# Redesigning a Minibinder for a DUF655 Domain

The target was an archaeal DUF655 domain-containing protein.

Target sequence: MEKPKVERSEGKEKLEDYAYVLDFMPYGHPDDKRPIHRREPLAQVVGERNFTLLEVSIRKGKQPLVMDRVYIGKGERDVVYKIKRRLRYEDLTPAAKTELPYVIEHIIKQDEKKYVDFFNKADSITTRMHQLELLPGVGKKMMWAIIEERKKRPFESFEDIAQRVKGIQRPEKLIVSRIIYEIKNPQTKYKLFTA

Starting binder sequence: HLSREAAEAEAERRMEPIYRIHAAKYEARRRRSGSGSSSEELEAEHKRELRAAMRQAIRQLFEDNGVEISPQEVQQMIEEFLKRQ

Co-folded model of the target and the binder:
């Protein structure tokens, strides 16, 4: 007789192969009352594919910096030892919360084509709601402006969007804000960028 | 708006008082440390807080002047400054 399925945070982390460091805690959590030699180094990280927040342990002798990209997939890991658990936004340290928007922006810029493709391919969700309208500050008027411009020719970059769509100066910032909104509100009905 | 080179020079000038304030806080914490904190923990926390403050100051400076800077460049500036101290 097989045991019941156990859904562990590590199973969900198989969708993330790489993550970026938000905070490194060489002596683990400050709340940990154990002697220092019993505490493992920890990091809080954000996955680059689905923006999953994770707590990971760090191999002895490694000291990742904030913004370092670390492997967290199923293969051999050189920096991360174990994936400990999935984090909610409120589980982040104050330092990690401060870094999160900058790290997400960096991730976005490293994969600009993917997020420009969102602007080119975004579609209706219902007869009254469009995926573009989930971006902060994008209402019906701006949604139609985006759609009209992409019909002329597809957007080629964030800069191209900013030049062609009046009212959008930094489209990457809209993406960052929406991702953070989804991280902070995991119960939201529609998710664009998080799992 | 400052040029890239002028923004870098200004970042160096802004890191100096941040360094001094945090060094003073660290020394005060060391003198007042009790059985709840070790010297290694206090030093690690100091380094963490100092670097976070410097990152925030540099990012704000460059954003205020419309100058792009990568996270790696910010970190390099901080580590080069700290190496000279």
């Amino acid at each position: 007789m097989e045991k019941p399925k156990v859904e562990r945070s590590e199973g969900k982390e198989k969708l993330e192969d790489y993550a970026y460091v938000l905070d490194f805690m060489p002596y683990g959590h400050p709340d940990d009352k154990r002697p220092i030699h019993r505490r493992e180094p920890l990091a809080q990280v954000v996955g680059e594919r689905n923006f999953t927040l994770l707590e990971v342990s760090i191999r002895k002798g490694k000291q990742p910096l904030v913004m370092d990209r670390v492997y967290i997939g199923k293969g051999e890991r050189d920096v991360v030892y174990k994936i400990k658990r999935r984090l909610r936004y409120e589980d982040l340290t104050p330092a990690a919360k401060t870094e999160l928007p900058y790290v997400i922006e960096h991730i976005i810029k490293q994969d600009e084509k993917k997020y420009v493709d969102f602007f080119n391919k975004a579609d209706s969700i219902t007869t009254r709601m469009h995926q573009l309208e989930l971006l902060p500050g994008v209402g019906k008027k701006m949604m139609w402006a985006i759609i009209e411009e992409r019909k002329k020719r597809p957007f080629e970059s964030f800069e191209d969007i900013a030049q062609r769509v009046k009212g959008i100066q930094r489209p990457e910032k809209l993406i960052v804000s929406r991702i953070i909104y989804e991280i902070k509100n995991p119960q939201t009905k529609y998710k664009l960028f998080t799992a | 708006h400052l040029s890239r080179e002028a923004a870098e020079a200004e970042a160096e000038r802004r890191m100096e008082p941040i360094y001094r304030i945090h060094a003073a806080k660290y020394e005060a914490r060391r003198r007042r440390s009790g059985s709840g904190s070790s010297s290694e923990e206090l030093e690690a926390e100091h380094k963490r807080e100092l670097r976070a403050a410097m990152r925030q100051a540099i990012r704000q400076l460059f954003e205020d002047n419309g100058v792009e800077i990568s996270p790696q460049e910010v970190q390099q500036m901080i580590e080069e400054f700290l190496k000279r101290q």

All structures and effects on binding described here came from computation rather than measurement.

## The charged face of helix 2 and its surroundings

The first mutant, p.Arg48Gln + p.Arg55Glu, underperformed the starting design in silico. On binder helix 2, Arg48 had formed a salt bridge with target Asp23, while Arg55 had paired with target Glu99 and rested against Val66. The mutant could not be placed reliably, so its contacts were unknown. Removing one positive charge and reversing the other probably suited these acidic partners poorly.

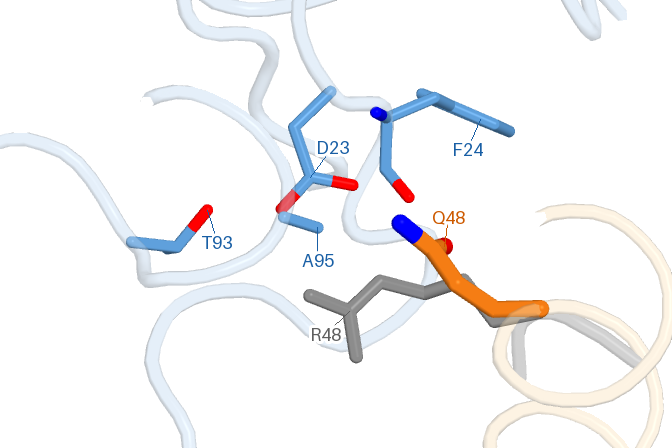
The p.Arg48Gln mutation overlaid on the earlier pose, with the old side chain gray, the new one orange and target Asp23, Phe24, Thr93 and Ala95 blue. The close-ups each come from a single predicted structure, whose polar contacts are dashed; the discussion ignores those that don't recur across predictions.

With p.Glu41Trp + p.Arg48Gln, the binder underperformed the running best, still the starting design, in silico. Glu41 of helix 2 had lain against target Tyr27 and paired with Arg39. Neutral replacements could preserve neither that salt bridge nor the one to target Asp23, which may explain why no dependable binding geometry emerged.

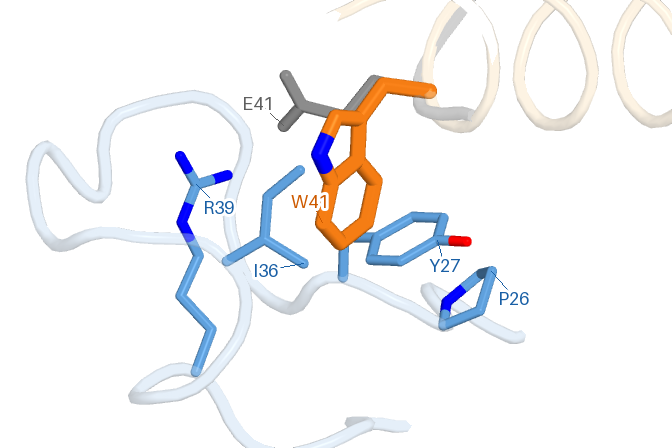
The p.Glu41Trp mutation overlaid on the earlier pose, with target Pro26, Tyr27, Ile36 and Arg39.

Next, p.Glu40Ala + p.Arg55Ile underperformed in silico, and its position on the target was uncertain. Glu40 of helix 2 had only grazed target Tyr27, making the loss of Arg55 the likelier cause. Isoleucine could in principle offer a nonpolar surface to target Val66, but it had no charge for Glu99.

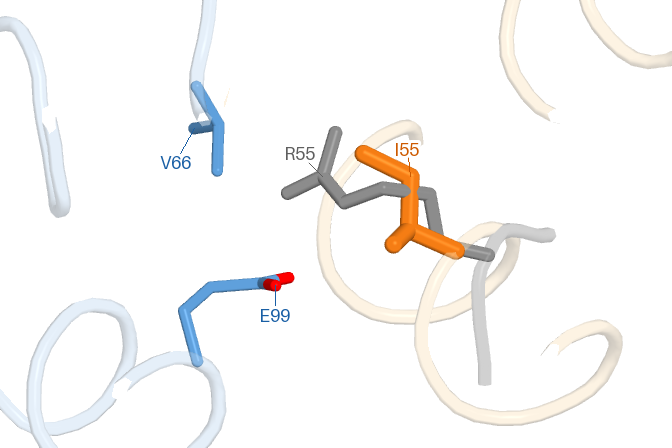
The p.Arg55Ile mutation with target Val66 and Glu99.

In silico, p.Gln56Tyr + p.Gln75Lys underperformed the running best. Both glutamines had been peripheral: Gln56 on helix 2 brushed target Thr98 and Tyr102, and Gln75 on helix 3 brushed target Leu65. The mutant lacked a reliable placement, which such slight contacts did not explain.

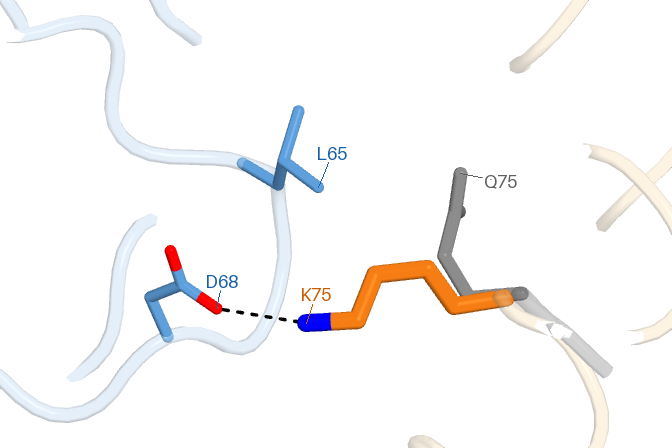
The p.Gln75Lys mutation with target Leu65 and Asp68.

The pair p.Arg48Asn + p.Arg59Thr underperformed in silico and gave no well-defined complex. Arg59, farther along helix 2, had formed a salt bridge with target Glu99 and leaned on Tyr102. The short, neutral replacements presumably lacked the reach and charge to engage either this target helix or the strand bearing Asp23.

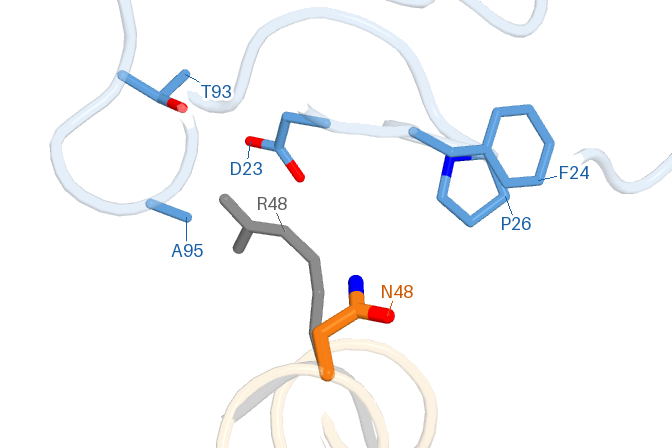
The p.Arg48Asn mutation overlaid on the earlier pose, with target Asp23, Phe24, Pro26, Thr93 and Ala95.

The triple mutant p.Glu40Phe + p.Ala44Trp + p.Arg55Thr underperformed the running best in silico. Ala44 of helix 2 had set its methyl group against target Tyr27, the ring that Glu40 skimmed. Large aromatics may have crowded this target loop, while threonine gave up the salt bridge to target Glu99. Without a trustworthy model or single mutants, these explanations could not be separated.

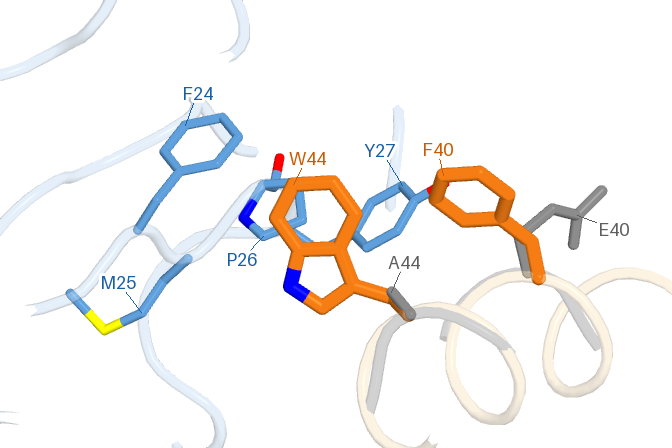
The p.Glu40Phe + p.Ala44Trp mutations overlaid on the earlier pose, with target Phe24, Met25, Pro26 and Tyr27.

Introducing p.Arg59Glu + p.Glu63Asn made the binder underperform in silico and left its orientation unresolved. Glu63 of helix 2 had made only marginal contact with target Lys173. The charge reversal at binder position 59 seemed more consequential, since it could turn attraction to target Glu99 into repulsion.

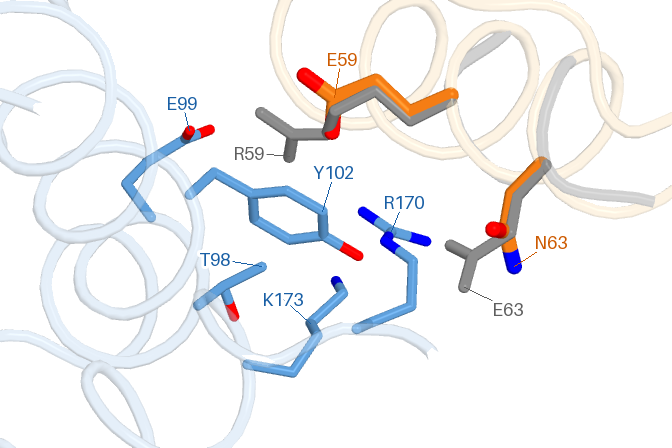
The p.Arg59Glu + p.Glu63Asn mutations overlaid on the earlier pose, with target Glu99, Tyr102, Arg170 and Lys173.

The mutant p.Ala44Tyr + p.Arg59Lys underperformed in silico, with no new contacts that could be trusted. Lysine retained a positive charge for target Glu99 but lacked arginine's flat guanidinium group, which lies well against rings such as target Tyr102. Alternatively, tyrosine may have been too large for the space where Ala44 met target Tyr27.

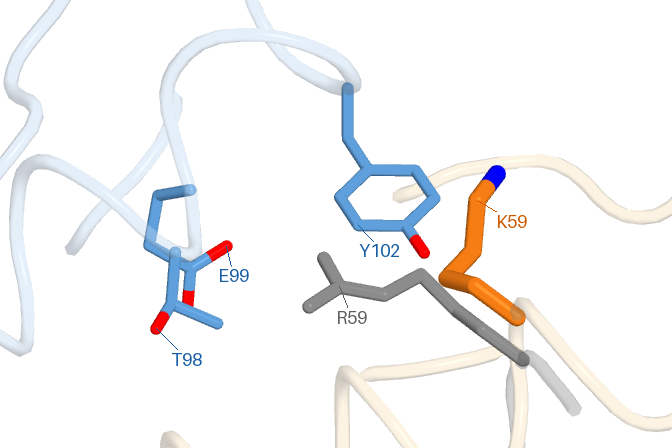
The p.Arg59Lys mutation with target Thr98, Glu99 and Tyr102.

## Helices 2 and 3 along the target surface

The combination p.Glu40Ala + p.Gln75Val outperformed the starting design in silico and became the running best. Ala40 grazed target Tyr27 much as glutamate had. Val75, however, nestled against target Leu65 and Met67, where glutamine had only brushed Leu65. Nearby, binder Gln72 gained a hydrogen bond to the backbone of target Met67, and binder Glu79 settled against Leu65. A better match to this nonpolar patch was the plausible reason, although neither mutation was tested alone.

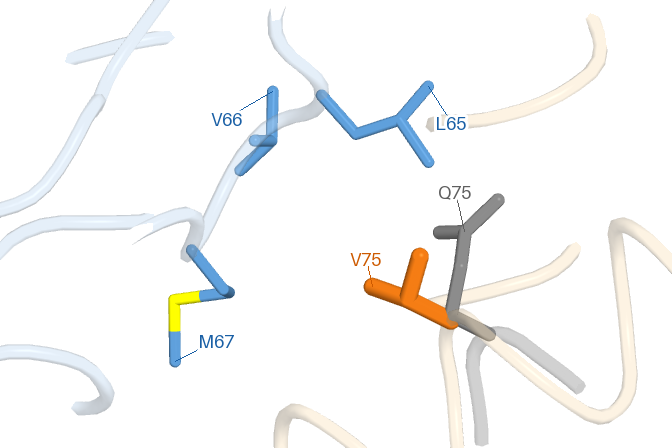
The p.Gln75Val mutation with target Leu65, Val66 and Met67.

On that background, p.Ala40Asp + p.Arg59Lys underperformed by a wide margin in silico, yielding no credible placement. Aspartate put a negative charge back where Ala40 had skimmed target Tyr27, and lysine replaced the arginine that engaged target Glu99 and Tyr102. This second setback involving Lys59 suggested that charge alone was insufficient there, though another mutation had accompanied it both times.

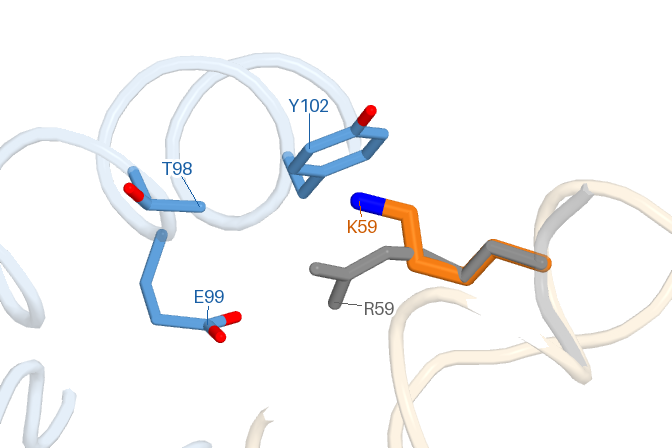
The p.Arg59Lys mutation overlaid on the earlier pose, with target Thr98, Glu99 and Tyr102.

Compared in silico with the running best, p.Glu41Ile + p.Glu79Trp underperformed. Ile41 kept the contact with target Tyr27 and exchanged the Arg39 salt bridge for packing against target Ile36. On helix 3, Trp79 found no lasting partner, whereas Glu79 had rested on target Leu65. Binder Gln72 also lost its hydrogen bonds to target Met67 and His106, and Val75 lost contact with Leu65. The bulky tryptophan may therefore have disturbed the seating of helix 3.

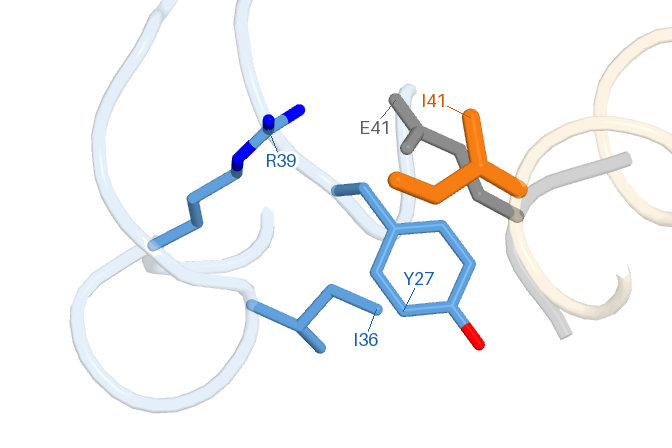
The p.Glu41Ile mutation with target Tyr27, Ile36 and Arg39.

The mutant p.Ser3Asn + p.Glu41Ile outperformed the running best in silico, and both mutations were kept. Binder position 3, in a loop, had no persistent target contact before or after. Ile41 again gave up target Arg39 and lay against Tyr27 and Ile36, natural partners for a branched hydrocarbon. Because the preceding mutant shared Ile41, the comparison pointed to Trp79 as the earlier liability, without excluding a contribution from Asn3 here.

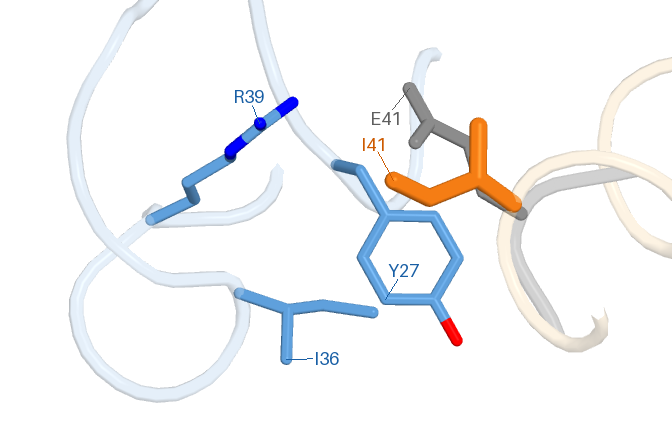
The p.Glu41Ile mutation beside target Tyr27, Ile36 and Arg39.

## The region around position 72 and the interface rim

In silico, p.Arg55Ala + p.Gln72Ile greatly underperformed the running best and could not be positioned with confidence. Alanine removed the long, charged side chain that had engaged target Val66 and Glu99. Isoleucine removed the amide of Gln72, a helix 3 residue that had touched and hydrogen-bonded to target His106. Either change could have mattered, but the direction matched every earlier mutant lacking Arg55.

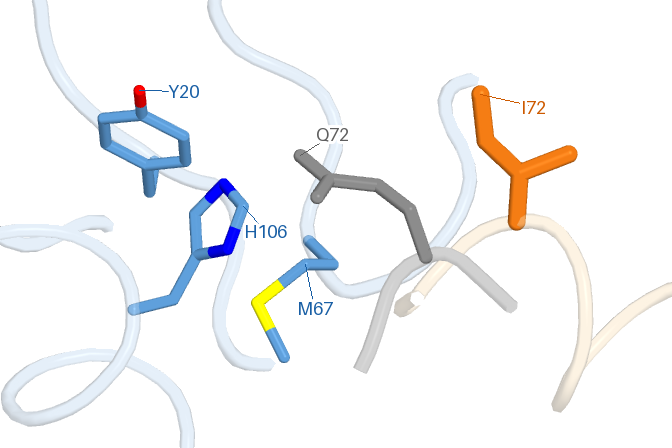
The p.Gln72Ile mutation with target Tyr20, Met67 and His106.

With p.Gln56Glu + p.Ser70Glu + p.Gln72Leu, the binder outperformed the running best in silico, and all three mutations were carried forward. Position 56 made no steady target contact in either form. In the binder loop, where serine had been unengaged, Glu70 packed and formed a salt bridge with target Lys109, despite approaching the like-charged Glu105. Leu72 traded the hydrogen bond to target His106 for packing against both Met67 and His106.

Elsewhere, binder Ala44, Arg51 and Pro71 gained contacts with target Pro26, Leu65 and Glu105, respectively. Binder Glu68 lost its salt bridge to Lys109, and Val75 drew away from Leu65. The gains apparently outweighed the losses. No single mutation could be credited, but the Gln72 hydrogen bond was dispensable in this setting.

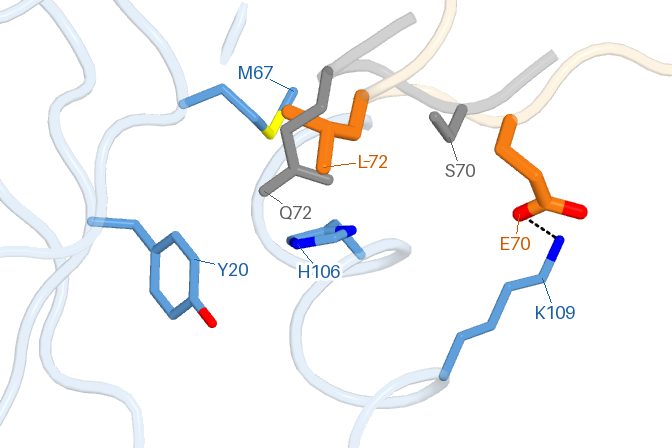
The p.Ser70Glu + p.Gln72Leu mutations with target Tyr20, Met67, His106 and Lys109.

The combination p.Ser37Met + p.Leu72Tyr + p.Val75Thr underperformed heavily in silico, leaving the arrangement of the complex uncertain. Ser37 of helix 2 had sat against target Ile36 and Leu72 against target Met67 and His106, while Val75 had lightly touched target Val66 and Met67. Methionine and tyrosine may have overfilled their sites, and threonine introduced a hydroxyl beside a nonpolar surface.

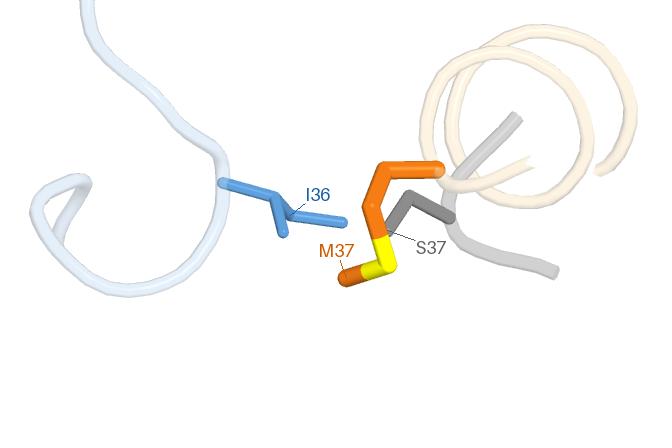
The p.Ser37Met mutation with target Ile36.

The pair p.Ala52Gly + p.Gln76Arg outperformed the running best in silico and was retained. Neither position 52 on helix 2 nor position 76 on helix 3 contacted the target consistently, before or after mutation. The contacts thus did not explain the result.

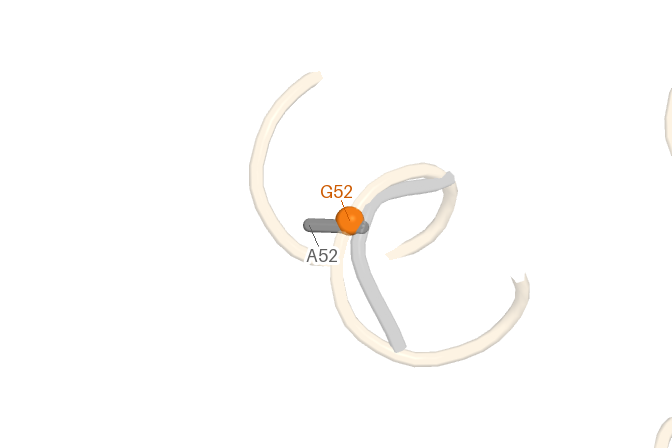
The p.Ala52Gly mutation, with no target residue close enough to be drawn.

## The interface as a whole

The best design overall carried p.Ser3Asn + p.Glu40Ala + p.Glu41Ile + p.Ala52Gly + p.Gln56Glu + p.Ser70Glu + p.Gln72Leu + p.Gln75Val + p.Gln76Arg. It far outperformed the starting design in silico, and its interface was predicted with confidence.

Final binder sequence: HLNREAAEAEAERRMEPIYRIHAAKYEARRRRSGSGSSSAILEAEHKRELRGAMREAIRQLFEDNGVEIEPLEVVRMIEEFLKRQ

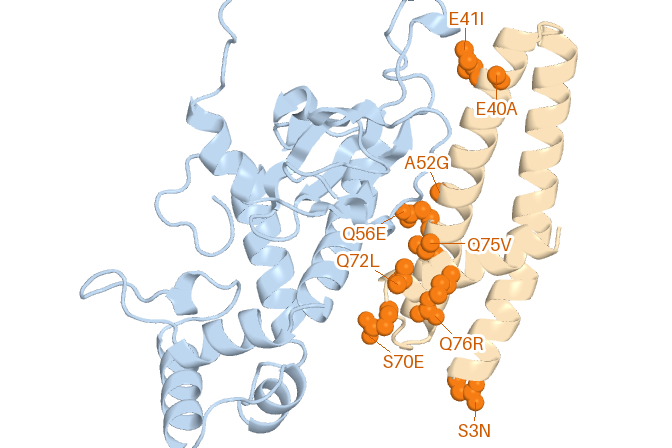
The whole final complex, with the target pale blue, the binder pale orange and side chains that differ from the start as orange spheres.

The predictions favored arginines on helix 2 facing the target's acidic residues: binder Arg48 opposite Asp23, and Arg55 and Arg59 opposite Glu99. On the same helix, they favored a branched nonpolar residue at 41 against target Tyr27 and Ile36, and a small one at 44 against target Pro26 and Tyr27. Binder Arg51 added packing against target Leu65.

On helix 3, the favored design placed modestly sized nonpolar residues, Pro71, Leu72 and Val75, around target Met67. Pro71 and Leu72 also reached target His106, and binder Glu79 rested on Leu65. The preceding loop supplied acidic side chains, with Glu68 now paired with target Arg170 and Glu70 with target Lys109.

The predictions disfavored mutants that replaced binder Arg48, Arg55 or Arg59, even with lysine at 59. They also disfavored those with large aromatics at 40, 41, 44, 56, 72 or 79, or with lysine or threonine at 75. Because every mutant combined several changes, each positional preference remained an inference. The pattern with the best predicted binding kept the central salt bridges and added compact nonpolar contacts on either side of them.